Side-chain changes in a minibinder against bacterial ferritin

The target is a bacterial ferritin, with this sequence: MPITQAESTKSLSREVKDRSRAYESLIEEIEAIEWYDQRADVCTNDELKKVLVHNMNEEIEHATMLFEWLRRNVDVLDENMKKYLFTKKSIVEIEEEDGECSCEGQGSLGLGDLK

The starting minibinder has this sequence: HHHHHHMSPEAKRRRRHALYRELLQLAAQFVSLLEQLDAAKAEENPDQARIAELKEQIKEVLVRMIRVMRALEDLANQ

A model of the two together, with the target as the first chain:
């Protein structure tokens, strides 16, 4: 077997496995956020409640770190997160600009064919 | 004076719980679609139409997650 093909397969497998680890970790962090929120909500001791809320916020930070790693390493996430994050525009306006609406037909300018 | 925009502390708490539960459900869908995309790209003869469909579904779930996160921020600012 050509060494080149074997190395390509090994490389893709490592990258896929690392992404899978990030996917699993992200779910775990979001699950922990939900658990801390529920525990803090039913907690009757004010100081413990503050500790639980603090821990929940740290899990939010961990989830955010995983989202950024995934953005850097998954092209479809990079494309869409750059489009929708860090903007002050309405998310609905951004989604409509992404081609969901056929509004360009109102001018009948020609190219597009039709509309 | 306007009184319609303020939620009681208990209503805020219930909404926050619902939003975090929805975020977890969306995150599970998100991860499932990403794993399916990795698998579809790794097939011996990748189906480009399926890959494009998965990318669109991933975008749709991502947008829904962003809406939930924005709702959580809005709730925290009330």

All structures and effects on binding described here come from computation, not measurement.

The first mutant is His17→Leu, in the binder's first helix, where the histidine hydrogen-bonds to the target's Asp37 and rests against its Asp41. It comes out behind the starting design in the prediction and cannot be placed reliably on ferritin. Leucine has no hydrogen to offer a carboxylate, so it probably makes a poor neighbour for this acidic patch. The starting design remains the parent.

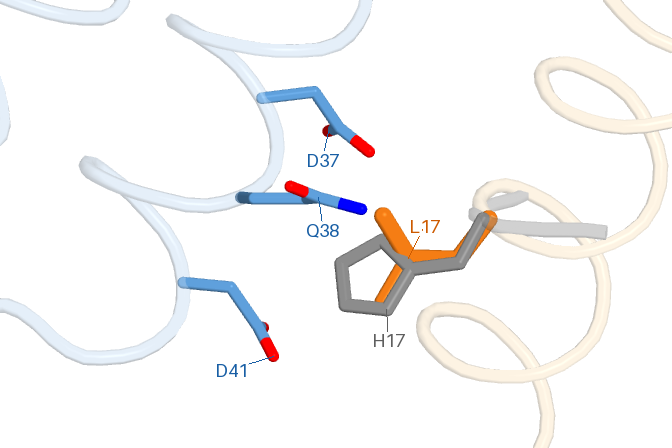
His17→Leu is laid onto the parent's pose near the target's Asp37, Gln38 and Asp41, with the old side chain gray, the new one orange and target residues blue. Only one of the repeated predictions is pictured each time, with dashes for its possible hydrogen bonds; the discussion ignores those that don't recur across predictions.

Ala27→Glu changes a residue further along the same helix that only grazes the target's Ile27 and Ile30. The change is predicted to diminish binding, and no dependable binding mode emerges. A likely reason is that the larger side chain finds little room there, with the added cost of a charge among nonpolar groups.

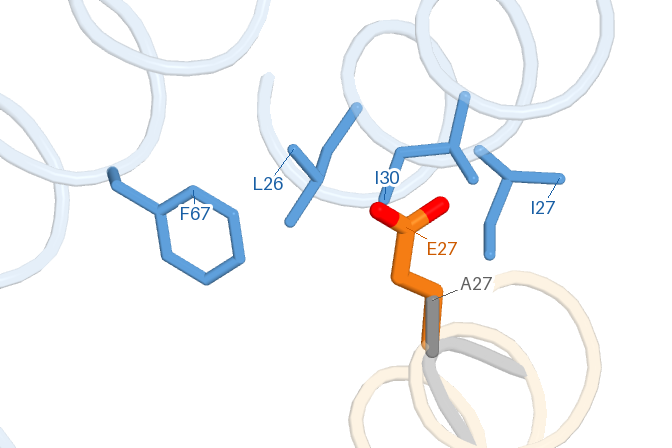
Ala27→Glu is overlaid on the parent's pose beside the target's Leu26, Ile27, Ile30 and Phe67.

In the binder's second helix, Leu62→Gln replaces a leucine that lies against the target's Asn80 and Met81. This mutant is expected to be a weaker binder, and its position on the target is uncertain. Glutamine has a similar size, but its amide is costly to shield from water, which suggests that the site prefers hydrocarbon.

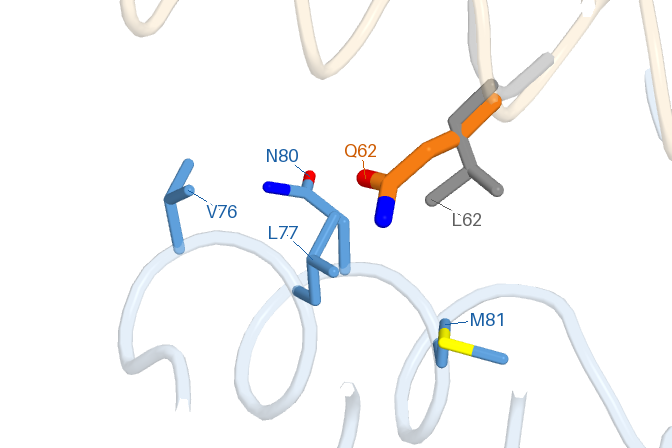
Leu62→Gln is superimposed on the parent's pose with the target's Val76, Leu77, Asn80 and Met81.

Leu24→Phe/Val31→Phe/Leu34→Ile alters the nonpolar face of the first helix. In the parent, Leu24 contacts the target's Ile30 and Glu31, Val31 its Tyr23 and Ile27, and Leu34 its Tyr23 and Leu77. The combination is predicted to be harmful and yields no trustworthy complex. All the new residues are still hydrophobic, so bulk or shape is the likely problem, though this mutant cannot say at which position.

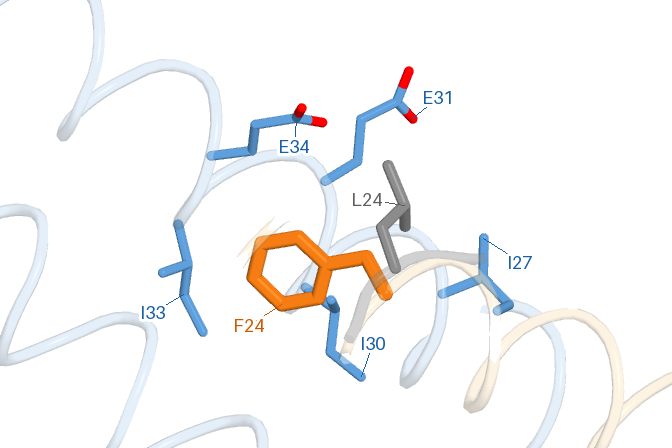
Leu24→Phe is laid onto the parent's pose near the target's Ile27, Ile30, Glu31, Ile33 and Glu34.

Pro46→Lys falls in the loop between the binder's helices, where the proline has no lasting contact with ferritin. The change is predicted to be harmless, with no gain either, and it is not kept. The lysine also stays clear of the target, which presumably explains the indifference.

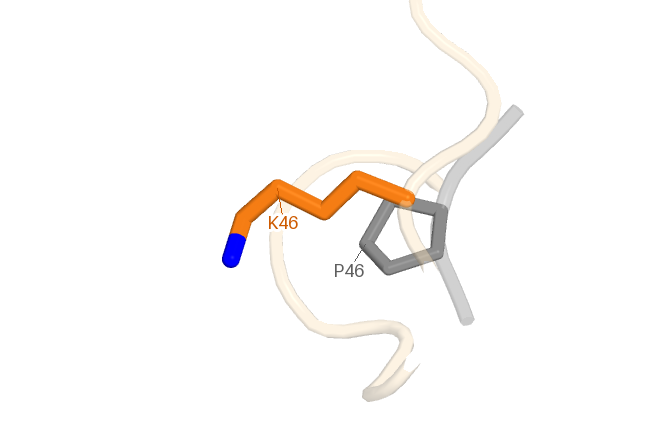
Pro46→Lys is shown with no target residue close enough to be drawn.

Asp38→Ser shortens a first-helix side chain that forms a salt bridge with the target's Arg19, hydrogen-bonds to its Tyr23 and touches its Val16. The mutant comes out behind in the prediction, without a credible placement on the target. Serine is polar but uncharged, and it is probably too short to serve the arginine and tyrosine as the carboxylate does.

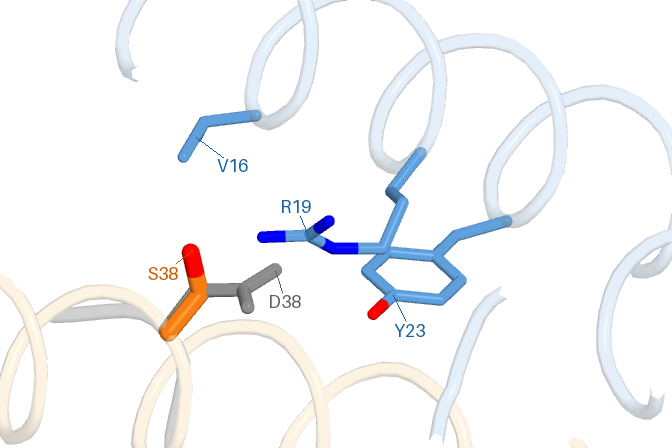
Asp38→Ser is overlaid on the parent's pose with the target's Val16, Arg19 and Tyr23.

Near the start of the first helix, Arg13→His replaces an arginine that leans on the target's Asp41 and forms a salt bridge with it. Predicted binding is about the same, and the parent stays. The histidine still touches Asp41 and now hydrogen-bonds to it, while the salt bridge from the binder's Arg21 to the target's Glu34 disappears. A hydrogen-bond donor seems sufficient at this position.

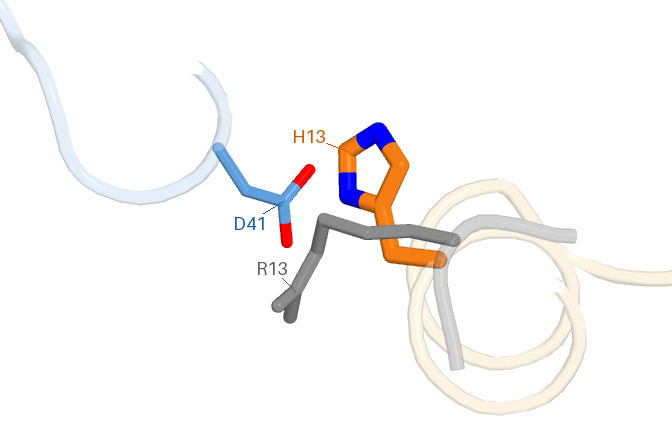
Arg13→His is shown next to the target's Asp41.

Ala27→Val returns to the binder alanine that brushes the target's Ile27 and Ile30. It is predicted to diminish binding, and the model cannot settle on a docking arrangement. Since a nonpolar replacement fares poorly just as the charged one does, limited space is the simplest explanation for both. Valine's branching close to the backbone also suits a helix less well than alanine.

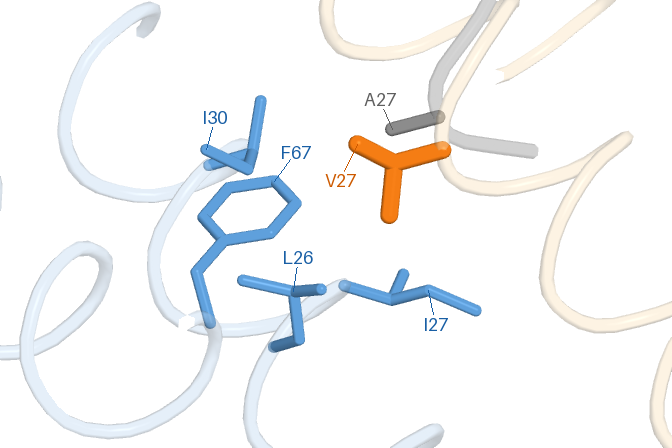
Ala27→Val is shown with the target's Leu26, Ile27, Ile30 and Phe67.

The next mutant is Arg16→Leu/Leu24→Ala/Glu35→Ser, all in the first helix. The parent's Arg16 makes salt bridges with the target's Asp37 and Asp41, Leu24 covers its Ile30 and Glu31, and Glu35 lies against its Tyr23. The result is expected to be a weaker binder, and its orientation on ferritin is unresolved. Losing charge pairing and nonpolar surface together could account for that, but the individual costs cannot be separated.

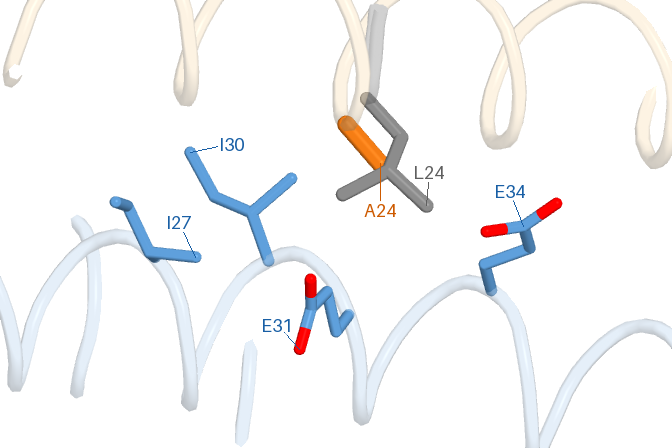
Leu24→Ala is shown near the target's Ile27, Ile30, Glu31 and Glu34.

Asp38→Pro again replaces the binder's partner for the target's Arg19, Tyr23 and Val16. The change is predicted to be harmful and leaves no convincing bound arrangement. Like serine, proline lacks the carboxylate, which is the likely common cause. It also has no backbone amide hydrogen and may distort the helix.

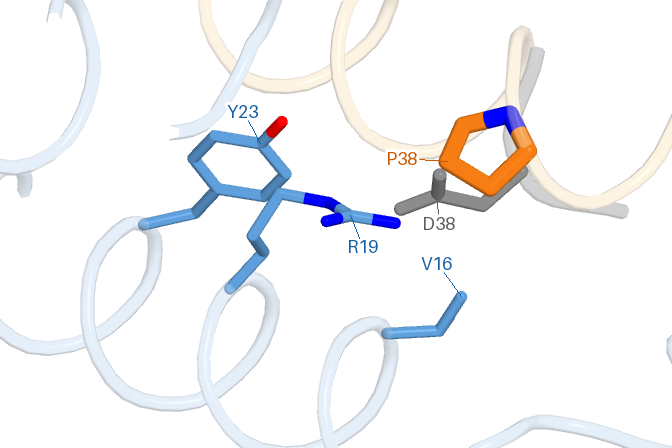
Asp38→Pro is shown with the target's Val16, Arg19 and Tyr23.

Val31→Phe now appears alone, at the binder position that sits against the target's Tyr23 and Ile27. It comes out behind in the prediction, with no reliable picture of the complex. The ring is probably too large for the space that valine fills. This change could by itself explain the earlier Leu24→Phe/Val31→Phe/Leu34→Ile result, so the other substitutions in that mutant remain unjudged.

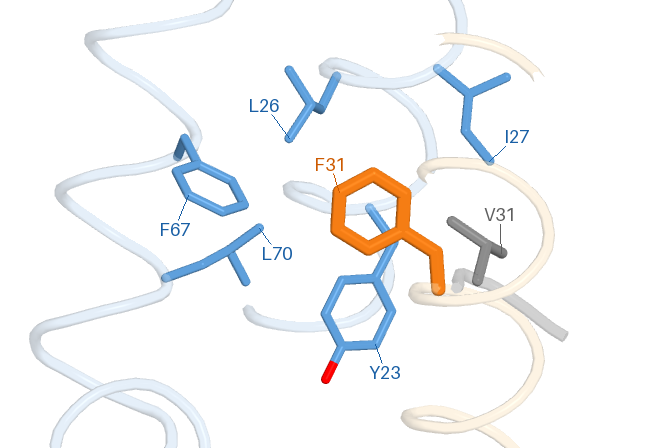
Val31→Phe is shown among the target's Tyr23, Leu26, Ile27, Phe67 and Leu70.

Glu35→Arg reverses the charge of a first-helix residue that rests on the target's Tyr23. It is predicted to boost binding greatly, and the mutant becomes the parent. The arginine keeps the tyrosine contact and adds a salt bridge to the target's Glu24. The old glutamate may have been repelled by that carboxylate, so the change plausibly turns an unfavorable pairing into a favorable one while a long side chain still covers the ring.

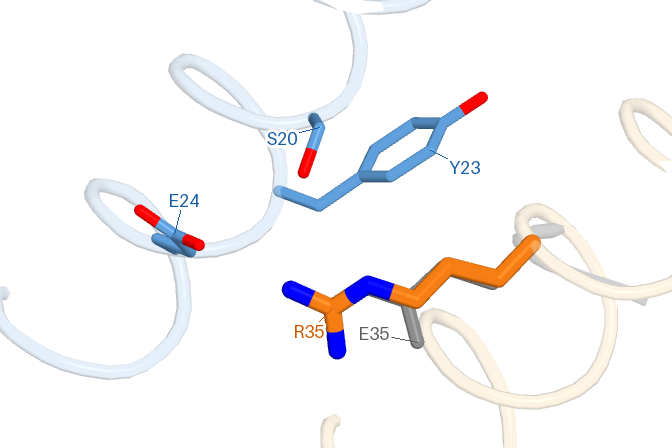
Glu35→Arg is shown with the target's Ser20, Tyr23 and Glu24.

His2→Asn/Ala28→Lys/Met69→Phe is made on this new parent. Neither His2, in the binder's N-terminal tail, nor Met69, in its second helix, has a persistent target contact, and Ala28 in the first helix just brushes the target's Ile27. The mutant comes out ahead in the prediction, and all three changes are carried forward with Arg35. Phe69 now meets the target's Phe67, and the binder's Ile66 gains a contact with the target's Ile91. Lys28 only skims the target's Ile27 and Glu31, while Asn2 stays away from the interface. The new aromatic packing is a plausible source of the gain, but none of these changes is tested alone.

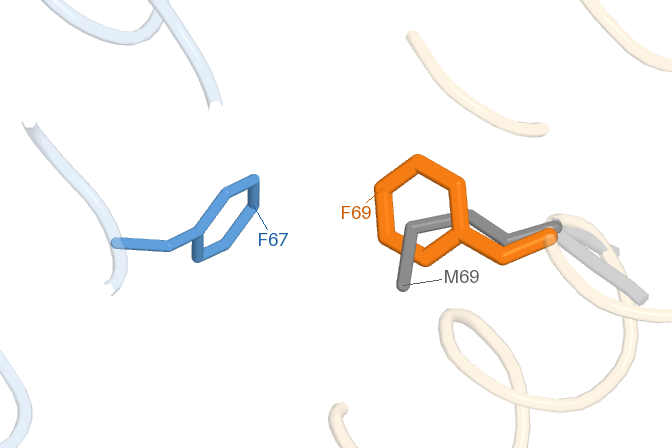
Met69→Phe is shown beside the target's Phe67.

His17→Asn replaces a histidine that, in the current parent, hydrogen-bonds to the target's Asp37 and Asp41 and also touches its Gln38. Binding is predicted to be essentially unchanged, and the histidine is retained. Asparagine keeps the hydrogen bonds to the aspartates but not the ring's packing; the binder also shifts on the target, and its Ile66 loses touch with the target's Ile91. Set beside the leucine result, this suggests that donating hydrogen bonds matters more here than bulk.

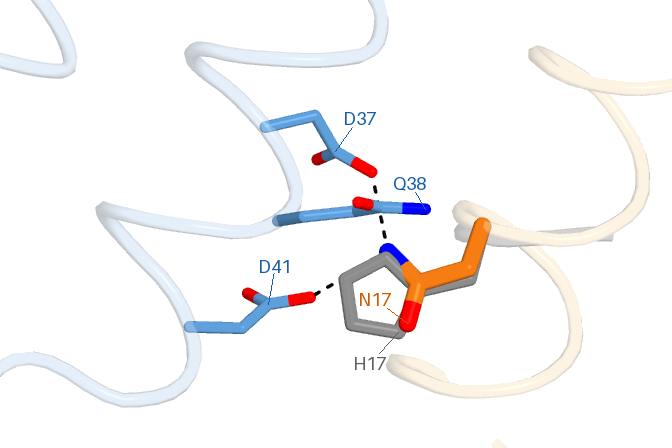
His17→Asn is shown with the target's Asp37, Gln38 and Asp41.

Tyr20→Ile/Leu34→Phe/Asp38→Glu spans much of the first helix. The parent's Tyr20 lies over the target's Ile33 and Asp37, Leu34 contacts its Tyr23 and Leu77, and Asp38 engages its Arg19 and Tyr23. This mutant is expected to be a much weaker binder, and no well-defined complex is obtained. Isoleucine gives up a broad ring, phenylalanine adds bulk, and glutamate moves the charge outward by a methylene. Any of these might spoil the fit.

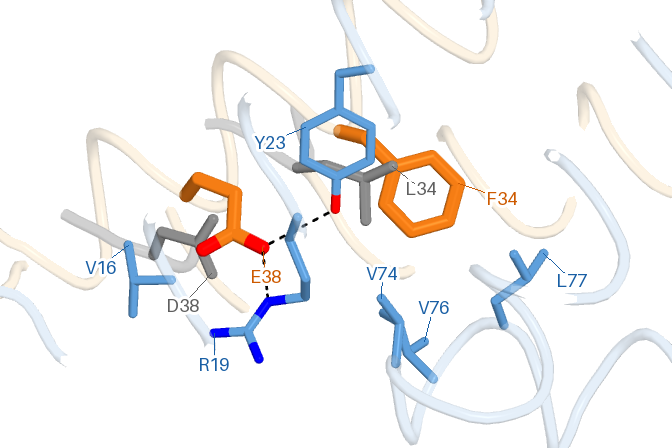
Asp38→Glu and Leu34→Phe are shown with the target's Val16, Arg19, Tyr23, Val74, Val76 and Leu77.

Tyr20→Met changes only the binder tyrosine that covers the target's Ile33 and Asp37. It comes out far behind in the prediction. Methionine makes only glancing contact with those residues, and the neighbouring part of the helix loosens: the binder's Arg13 no longer lies against the target's Asp41, and its Arg16 loses both its packing against Asp37 and its salt bridge to Asp41. The rigid ring probably seats this end of the helix, a reading that also fits the mutant containing Ile20.

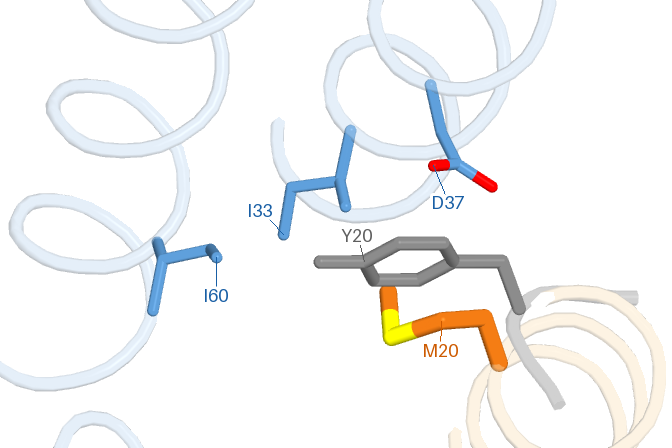
Tyr20→Met is shown with the target's Ile33, Asp37 and Ile60.

Glu60→Lys reverses a charge in the binder's second helix, at a position with no regular contact with ferritin. It is predicted to be neutral and is not adopted. The lysine does not engage the target either. Elsewhere, the binder's Arg16 loses its packing against the target's Asp37 and its salt bridge to Asp41, and the binder's His17 loses its hydrogen bond to Asp41. The contacts do not explain why these distant losses occur or why they cost so little.

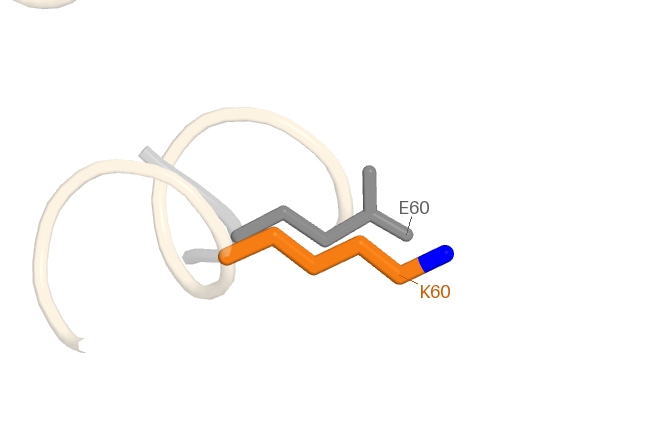
Glu60→Lys is shown with no target residue near enough to appear.

The best design overall carries His2→Asn/Ala28→Lys/Glu35→Arg/Met69→Phe. It is expected to be a much stronger binder than the starting design, and its interface is modelled with confidence. Its sequence is: HNHHHHMSPEAKRRRRHALYRELLQLAKQFVSLLRQLDAAKAEENPDQARIAELKEQIKEVLVRMIRVFRALEDLANQ

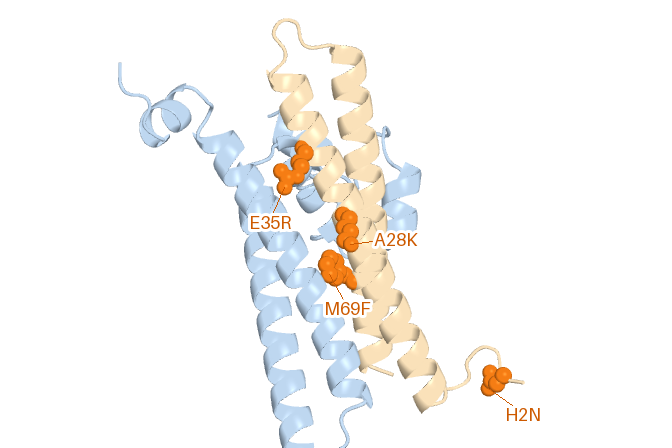
The whole final complex is shown with the target pale blue, the binder pale orange and the side chains that differ from the start as orange spheres.

Against this ferritin, the predictions favor a closely fitted nonpolar centre bordered by matched polar groups. The binder's Leu24, Phe30, Val31 and Leu34 cover a surface that includes the target's Tyr23, Leu26, Ile27, Ile30, Phe67 and Leu77. From the second helix, its Leu62, Met65, Ile66 and Phe69 extend that coverage across the target's Met81, Phe67, Leu85 and Ile91, although only Leu62 among these is tested alone. Binder position 27 does best as alanine, 31 as valine rather than phenylalanine, and 62 as a nonpolar residue. At position 20, the tyrosine ring over the target's Ile33 and Asp37 is strongly preferred to methionine.

Around that centre, the target's Asp37 and Asp41 call for positive charges or hydrogen-bond donors at binder positions 13, 16 and 17, with some latitude at 13 and 17. Aspartate is favored at binder position 38, facing the target's Arg19 and Tyr23. The clearest predicted gain from a single change is arginine at position 35, which in the final model pairs with the target's Glu24, lies against its Tyr23 and hydrogen-bonds to its Ser20. The predictions argue against crowding positions 27 and 31, making 17 hydrophobic or 62 polar, and giving up the ring at 20 or the carboxylate at 38. Lysine at binder positions 46 or 60, away from the target, makes little predicted difference.